The binder covers a mostly helical face of prebacteriocin from Leuconostoc, where a patch of aromatic and aliphatic side chains is bordered by polar and charged ones. The binder itself is a helical minibinder of 94 residues. All structures and binding outcomes described here are computed predictions, and none comes from an experiment.

Target sequence: MTSEQKVEQMLDDMSVAFSDSDIKASPELRDIIFNYAKELDSKRDYHLIASKLVKRFVMYYWETNKELPPAAIRLHNQVKPYATRYDGIAISTMLLPTWF

Starting binder: SSEEEERDREKNSFLASIFISFFQNMQGASPEVIKEKLTGLVRHQKDDLGKKPKVIRGAVRQAIAEALEEGPPEERAFVRKNRKLLLETVEEQL

Predicted complex (target, then binder):
Amino acid sequence: MTSEQKVEQMLDDMSVAFSDSDIKASPELRDIIFNYAKELDSKRDYHLIASKLVKRFVMYYWETNKELPPAAIRLHNQVKPYATRYDGIAISTMLLPTWF
Amino acid sequence: SSEEEERDREKNSFLASIFISFFQNMQGASPEVIKEKLTGLVRHQKDDLGKKPKVIRGAVRQAIAEALEEGPPEERAFVRKNRKLLLETVEEQL
Repeated sequence: MTSEQKVEQMLDDMSVAFSDSDIKASPELRDIIFNYAKELDSKRDYHLIASKLVKRFVMYYWETNKELPPAAIRLHNQVKPYATRYDGIAISTMLLPTWF
Repeated sequence: SSEEEERDREKNSFLASIFISFFQNMQGASPEVIKEKLTGLVRHQKDDLGKKPKVIRGAVRQAIAEALEEGPPEERAFVRKNRKLLLETVEEQL
């Protein structure tokens, strides 16, 4: 697949998740997916968006102590292969030890 | 068997990302703090979220493998230093 085909596939995967009834019932998850889909459509950098989505879904888990809906887990798993591992995520997750 | 293994990895993939974020957040922590916080995380997965021991064990092992194979140097060093503690702590709670 070309880079543009990967962008279009990822936009489609995000659209499927956005249409899910559990996601529609969760304003925060709905907004997360919508805003990153808009950024992906604008920037076309699927590695960047995959990395942001993975981090944001992990952060959502830590913030809420709730399991993600199945549709969000599927989207996470679809984008994870494209996510990069070199980033500063540790600062955004500093509160994890204080909650257990 | 290959498809079953792939499905098991897919089921564990998000929980593995949770454990990766735990490793990142425990950089520089003492073994006692790592054990305390990991115990709480595993208990939450098992007792509050109803995850089966096999799923939790698989996710921790997947996270360790990901850190060693694809992780930045600090994450790799953390896992190399603490691998035994991580695995033993998880097993104690399962």

At the outset, the binder's first helix lies across the hydrophobic patch, its second runs past target Tyr61, Trp62 and Asn65, and its third and fourth reach the edge formed by target Lys80, Arg85 and Tyr86. Each mutant is made from, and compared with, the best design so far, called the reference. Every swap is in the binder.

The first mutant carries Gln24→Glu, and its predicted hold on the target is neither tighter nor looser. Both side chains only graze target Arg85 from helix 1. The new negative charge forms no salt bridge with that arginine, and the starting design remains the reference.

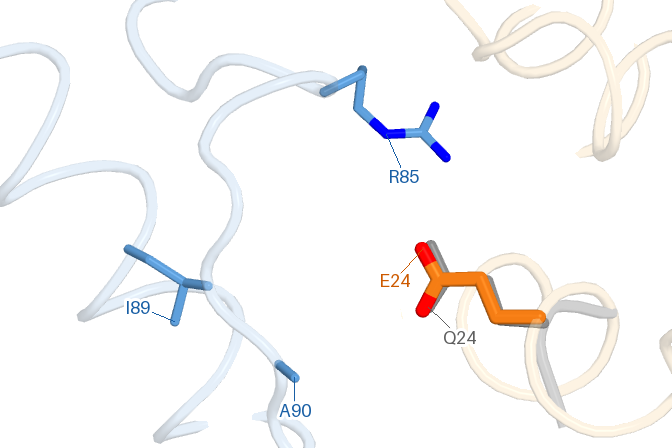
Gln24→Glu, with the old side chain in gray, the new one in orange, and target Arg85, Ile89 and Ala90 in blue. These views use one predicted model apiece and draw its polar contacts as dashes; the text goes by what most predictions agree on, which may be fewer bonds.

If Ser17→Ala is made, the reference is expected to remain the better binder. The serine, on helix 1, hydrogen-bonds to target His76 and Lys80, whereas alanine merely brushes target Val58 and His76. The backbone hydrogen bond between binder Ser13 and target Lys80 also disappears. New packing of binder Phe22 against target Trp99 apparently cannot make up for the missing hydroxyl.

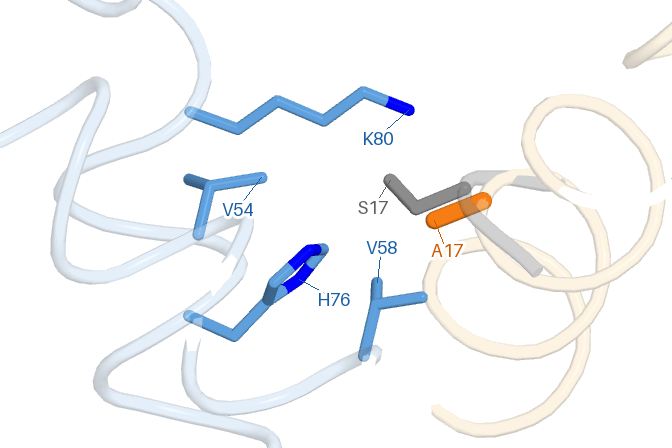
Ser17→Ala beside target Val54, Val58, His76 and Lys80.

With Leu41→Met, predicted affinity is preserved. Leucine on helix 2 rests against target Trp62, and the longer, more flexible methionine keeps that contact while reaching target Phe100. Touching more of the target does not always bring a gain, and leucine stays.

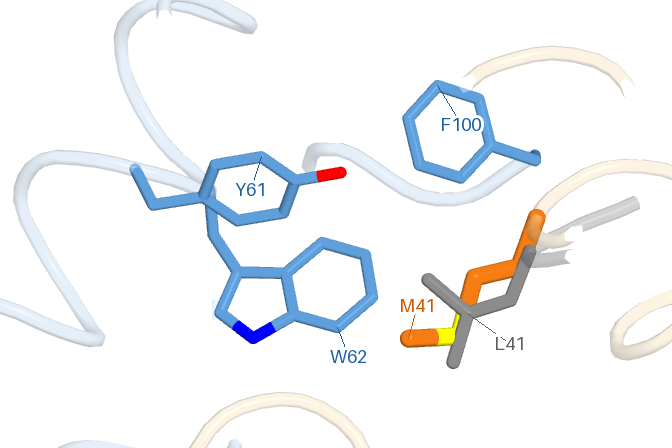
Leu41→Met with target Tyr61, Trp62 and Phe100.

The pair Glu10→Asp and Glu70→Lys is predicted to be neutral for binding. On helix 1, aspartate retains the backbone hydrogen bond with target Asn77 and adds further hydrogen bonding to it. On helix 3, position 70 only skims target Arg85 with either charge, while binder Glu66 gains a backbone hydrogen bond to that arginine. Neither swap is kept.

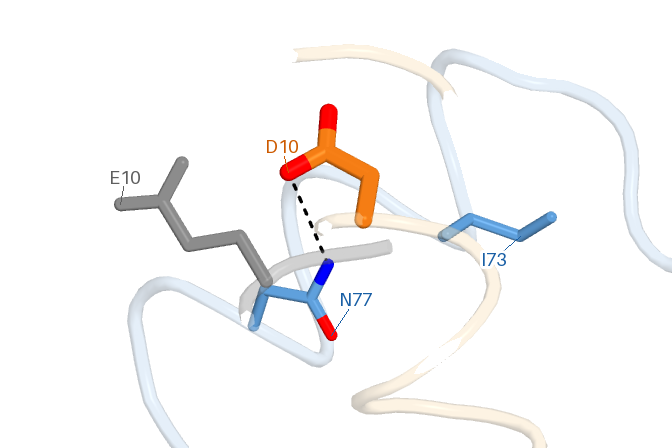
Glu10→Asp near target Ile73 and Asn77.

For Asn25→Met, the affinity prediction points up. Asparagine on helix 1 hydrogen-bonds to the backbone of target Met94 and touches target Leu96. Methionine instead settles against target Trp62, Ser92, Trp99 and Phe100, and binder Leu49 comes into contact with target Glu67. A flexible nonpolar chain probably suits these aromatic surroundings better than an amide, which is costly to remove from water. This mutant becomes the reference.

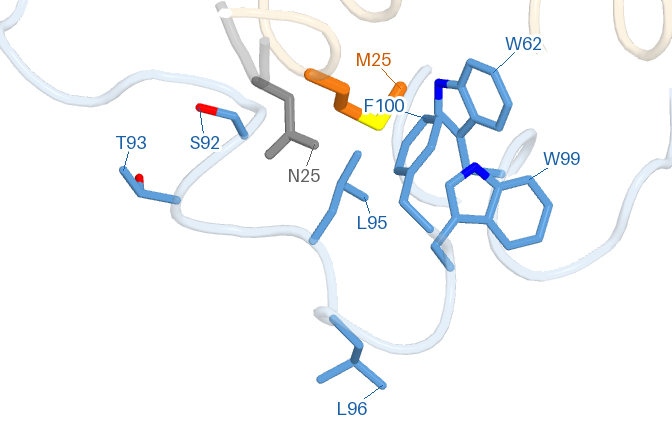
Asn25→Met among target Trp62, Ser92, Leu96, Trp99 and Phe100.

The swap Glu75→Lys loosens the binder's modelled hold. Glutamate on helix 4 forms a salt bridge with target Arg85, while lysine makes only glancing contact with target Tyr86. Binder Glu70 now leans on Arg85, but binder Ile20 loses its packing there, and binder Met25 and Met26 part from target Phe100. Replacing an attractive charge with a repulsive one is the likeliest cause, and glutamate stays.

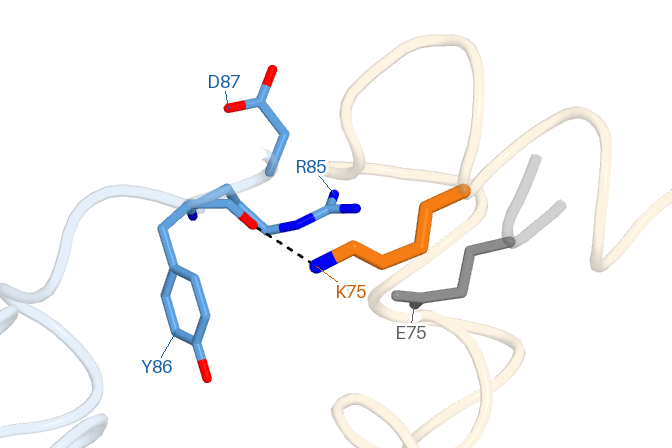
Glu75→Lys with target Arg85, Tyr86 and Asp87.

If Phe14→Leu and Lys37→Trp go in together, the reference is predicted to be the better binder by far. Phenylalanine on helix 1 fills a pocket lined by target Phe57, Val58, Leu68, Ile73 and His76, and the smaller leucine no longer reaches Phe57 or Val58. On helix 2, position 37 trades packing against target Phe100 for a faint touch on Trp99, and binder Leu49 leaves target Glu67. An underfilled pocket is a plausible explanation, though either swap could contribute.

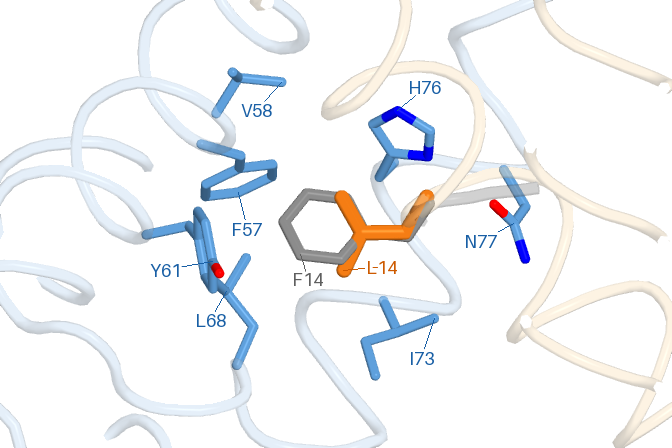
Phe14→Leu among target Phe57, Val58, Tyr61, Leu68, Ile73 and His76.

Where Phe14→Gly is combined with Leu49→Met, computed affinity falls steeply. Glycine removes the ring from the pocket and tends to destabilize helices, while methionine replaces the helix 2 leucine that touches target Glu67. The mutant cannot be placed reliably on the target, so its contacts are unknown, and blaming the missing ring is only an inference.

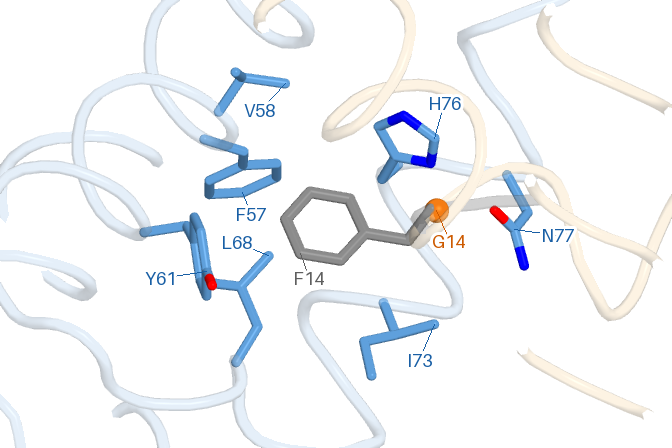
Phe14→Gly, laid onto the reference's pose, with target Phe57, Val58, Leu68, Ile73 and His76.

Relative to the reference, Ser13→Asp is expected to be neutral for binding. This helix 1 position keeps its backbone hydrogen bond with target Lys80, but now rests against target Asn77 without hydrogen-bonding to it. Binder Met25 and Met26 lose touch with target Phe100, while binder Lys37 bonds to its backbone. The serine hydroxyl seems dispensable, though the swap is not adopted.

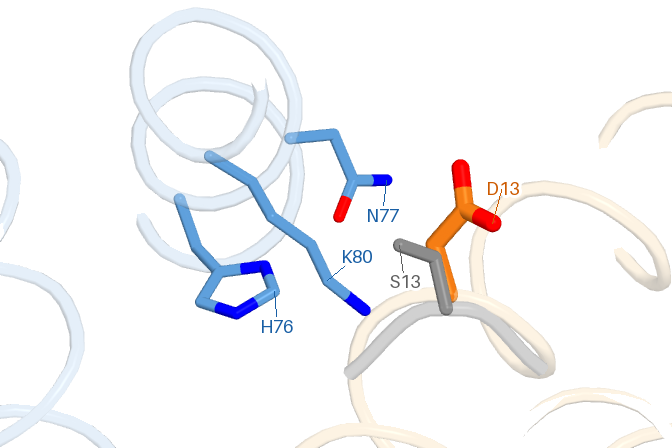
Ser13→Asp beside target His76, Asn77 and Lys80.

For Glu10→Arg with Ser13→Gln, the affinity prediction is flat. The backbone hydrogen bonds from position 10 to target Asn77 and from position 13 to target Lys80 survive, and glutamine lies against Asn77 where serine bonded to it. Bonds involving the backbone can be insensitive to side-chain identity, which may explain why even a charge reversal is tolerated. The reference stands.

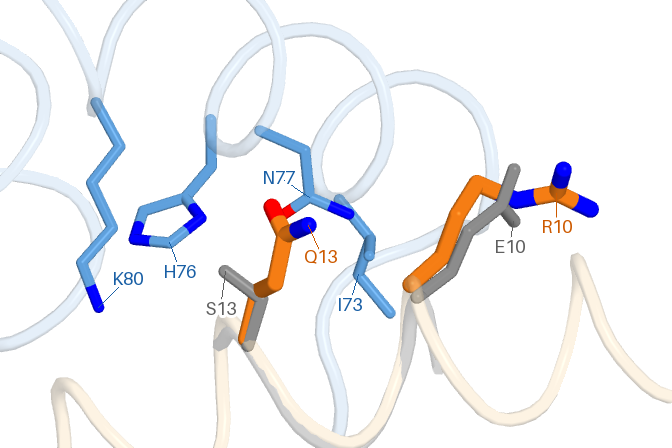
Ser13→Gln and Glu10→Arg with target Ile73, His76, Asn77 and Lys80.

The swap Arg76→His neither tightens nor loosens the predicted hold. The binder's arginine, on helix 4, only grazes target Tyr86, and its replacement has no lasting contact with the target. There seems to be little to lose here, and arginine stays.

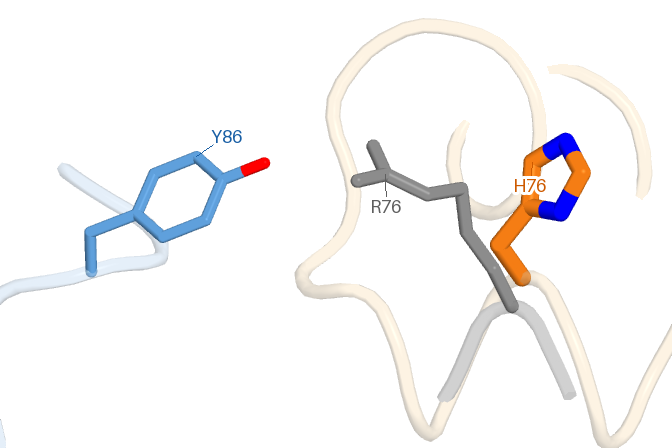
Binder Arg76→His near target Tyr86.

If Phe14→Gln and Met26→Leu are both made, the reference is expected to bind far better than the mutant. In the reference, these helix 1 residues occupy the hydrophobic pocket and touch target Phe100, respectively. No trustworthy arrangement emerges for the mutant. A polar amide should suit the pocket poorly, although the effect of Met26→Leu cannot be separated out.

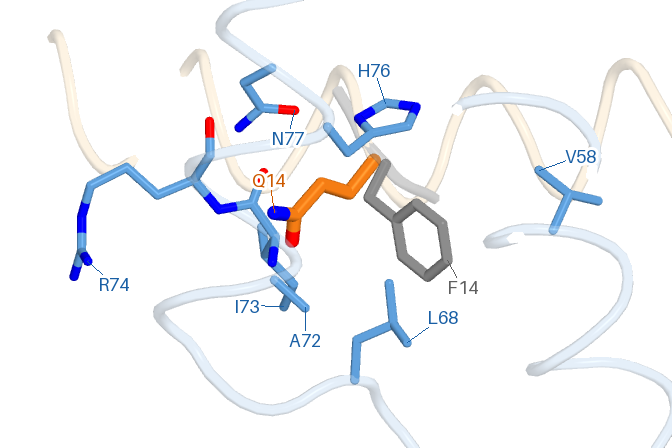
Phe14→Gln, laid onto the reference's pose, with target Val58, Leu68, Ile73 and His76.

With Phe14→Trp, predicted affinity climbs. Tryptophan keeps the contacts with target Phe57, Val58, Leu68, Ile73 and His76, extends to target Tyr61, and hydrogen-bonds to target Glu67. Its indole offers a broader surface and an NH donor that phenylalanine lacks, and both probably help. Made alone, this swap can take the credit, and it joins Met25 in the new reference.

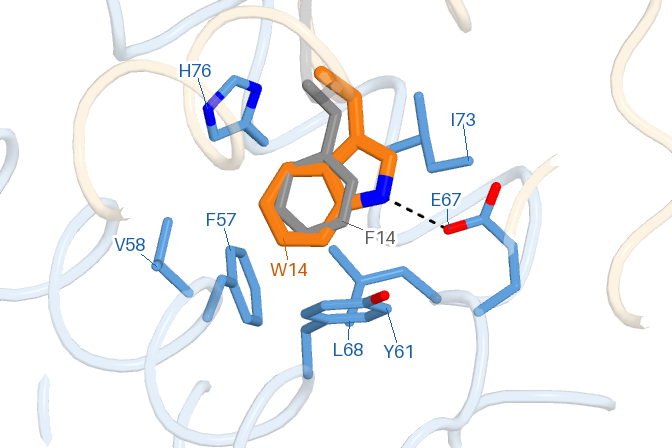
Phe14→Trp among target Phe57, Val58, Tyr61, Glu67, Leu68, Ile73 and His76.

Ala67→Ser is modelled as neutral for binding. Alanine on helix 3 is at the very limit of contact with target Arg85, and so is serine. The added hydroxyl finds no partner on the target, and the swap is set aside.

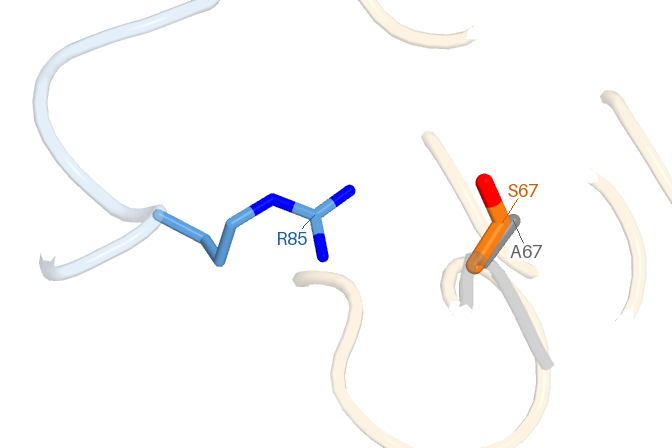
Ala67→Ser next to target Arg85.

For Ser13→Asn with Met26→Tyr, the affinity prediction moves up. Asparagine preserves serine's hydrogen bonds, packs against target Asn77 and bonds further to target Lys80, as suits an amide that can both donate and accept. Tyrosine gives up methionine's packing against target Trp99 and Phe100 without finding a stable partner, and binder Met25 loses target Ser92 and Leu95. The contacts hint at Asn13 as the source of the gain, but neither swap is tested alone. Both enter the reference.

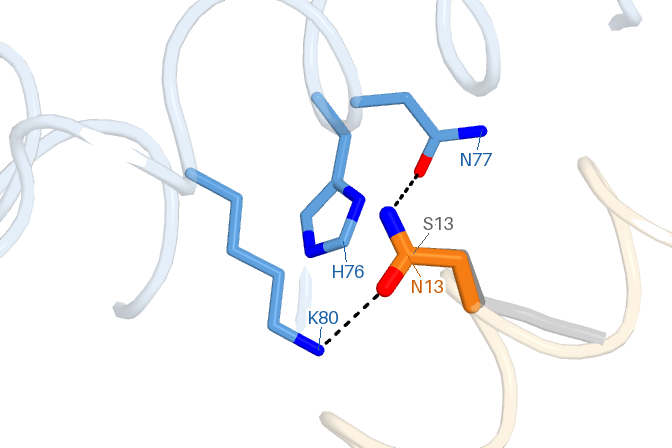
Ser13→Asn beside target His76, Asn77 and Lys80.

Combining Ala16→Ser and Ile18→Met, both on helix 1, makes the computed hold looser. Serine turns a marginal contact with target Lys80 into a hydrogen bond. However, isoleucine sits against both target Tyr61 and Trp62, and methionine keeps only Tyr61. The lost packing may outweigh the new bond, though the pairing leaves this open, and neither swap is kept.

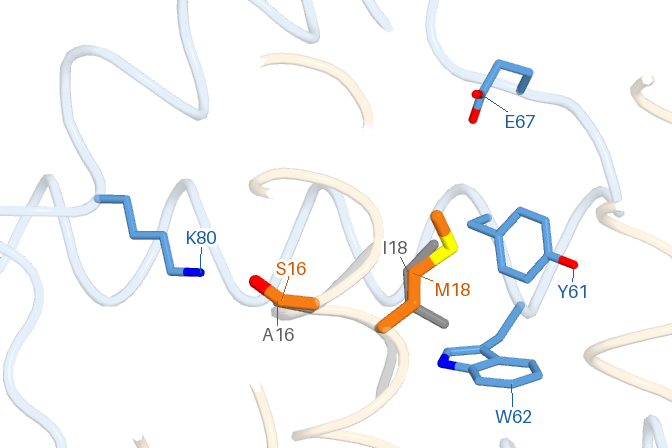
Ile18→Met and Ala16→Ser with target Tyr61, Trp62, Glu67 and Lys80.

If Ile18→Phe is made, the reference is predicted to stay the better binder. Phenylalanine still meets target Tyr61 and Trp62, but binder Leu41 and His44 lose their packing against Tyr61, and binder Glu10 loses a salt bridge with target Arg74. New contacts from binder Leu49 to Tyr61 and binder Met25 to target Leu95 do not appear to compensate. The bulky ring may disturb neighbours that fit well around isoleucine.

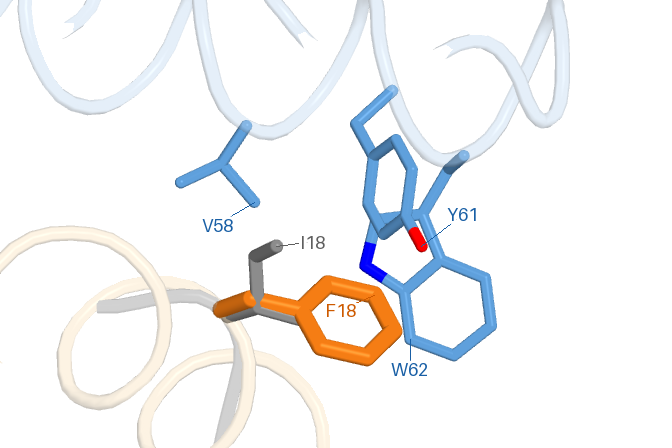
Ile18→Phe with target Val58, Tyr61 and Trp62.

Where Ile20→Val is made, modelled affinity holds steady. The shorter side chain on helix 1 nearly loses isoleucine's contact with target Arg85, while binder Met25 regains target Leu95. Close packing at position 20 appears to matter little, and the reference is unchanged.

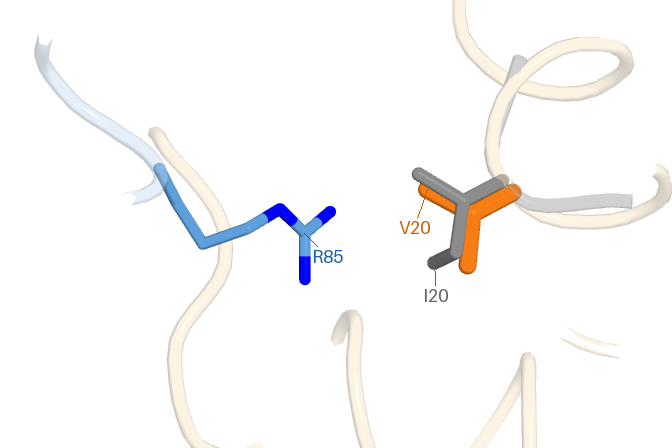
Ile20→Val next to target Arg85.

The best design overall carries Ser13→Asn, Phe14→Trp, Asn25→Met and Met26→Tyr. It is predicted to bind far better than the starting binder, with a confidently modelled interface.

Final binder: SSEEEERDREKNNWLASIFISFFQMYQGASPEVIKEKLTGLVRHQKDDLGKKPKVIRGAVRQAIAEALEEGPPEERAFVRKNRKLLLETVEEQL

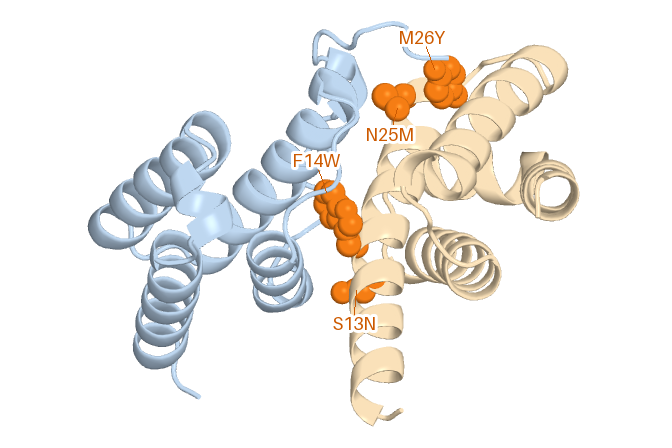
The whole final complex, with the target in pale blue, the binder in pale orange, and side chains that differ from the start as orange spheres.

Against this target, the predictions favor an interface built around the binder's first helix. Position 14 wants a large aromatic, preferably tryptophan, to fill the pocket around target Phe57, Val58 and Leu68 and bond to target Glu67. Position 18 does best with isoleucine against target Tyr61 and Trp62, rings that binder Leu41 also covers. Position 25 favors nonpolar methionine over asparagine, with target Trp62 as its lasting partner.

Around that core, the predictions favor serine at binder position 17 for target His76 and Lys80, and an acidic side chain at 75 for target Arg85. Position 13 accepts several polar residues, with asparagine favored when accompanied by tyrosine at 26. Binder positions 10, 20, 24, 41, 67, 70 and 76 tolerate the swaps tried without benefiting. The changes to avoid are removing the hydroxyl at 17, reversing the charge at 75 and putting phenylalanine at 18. Methionine at 18 and smaller or polar residues at 14 also look unfavorable, although that evidence comes only from paired swaps.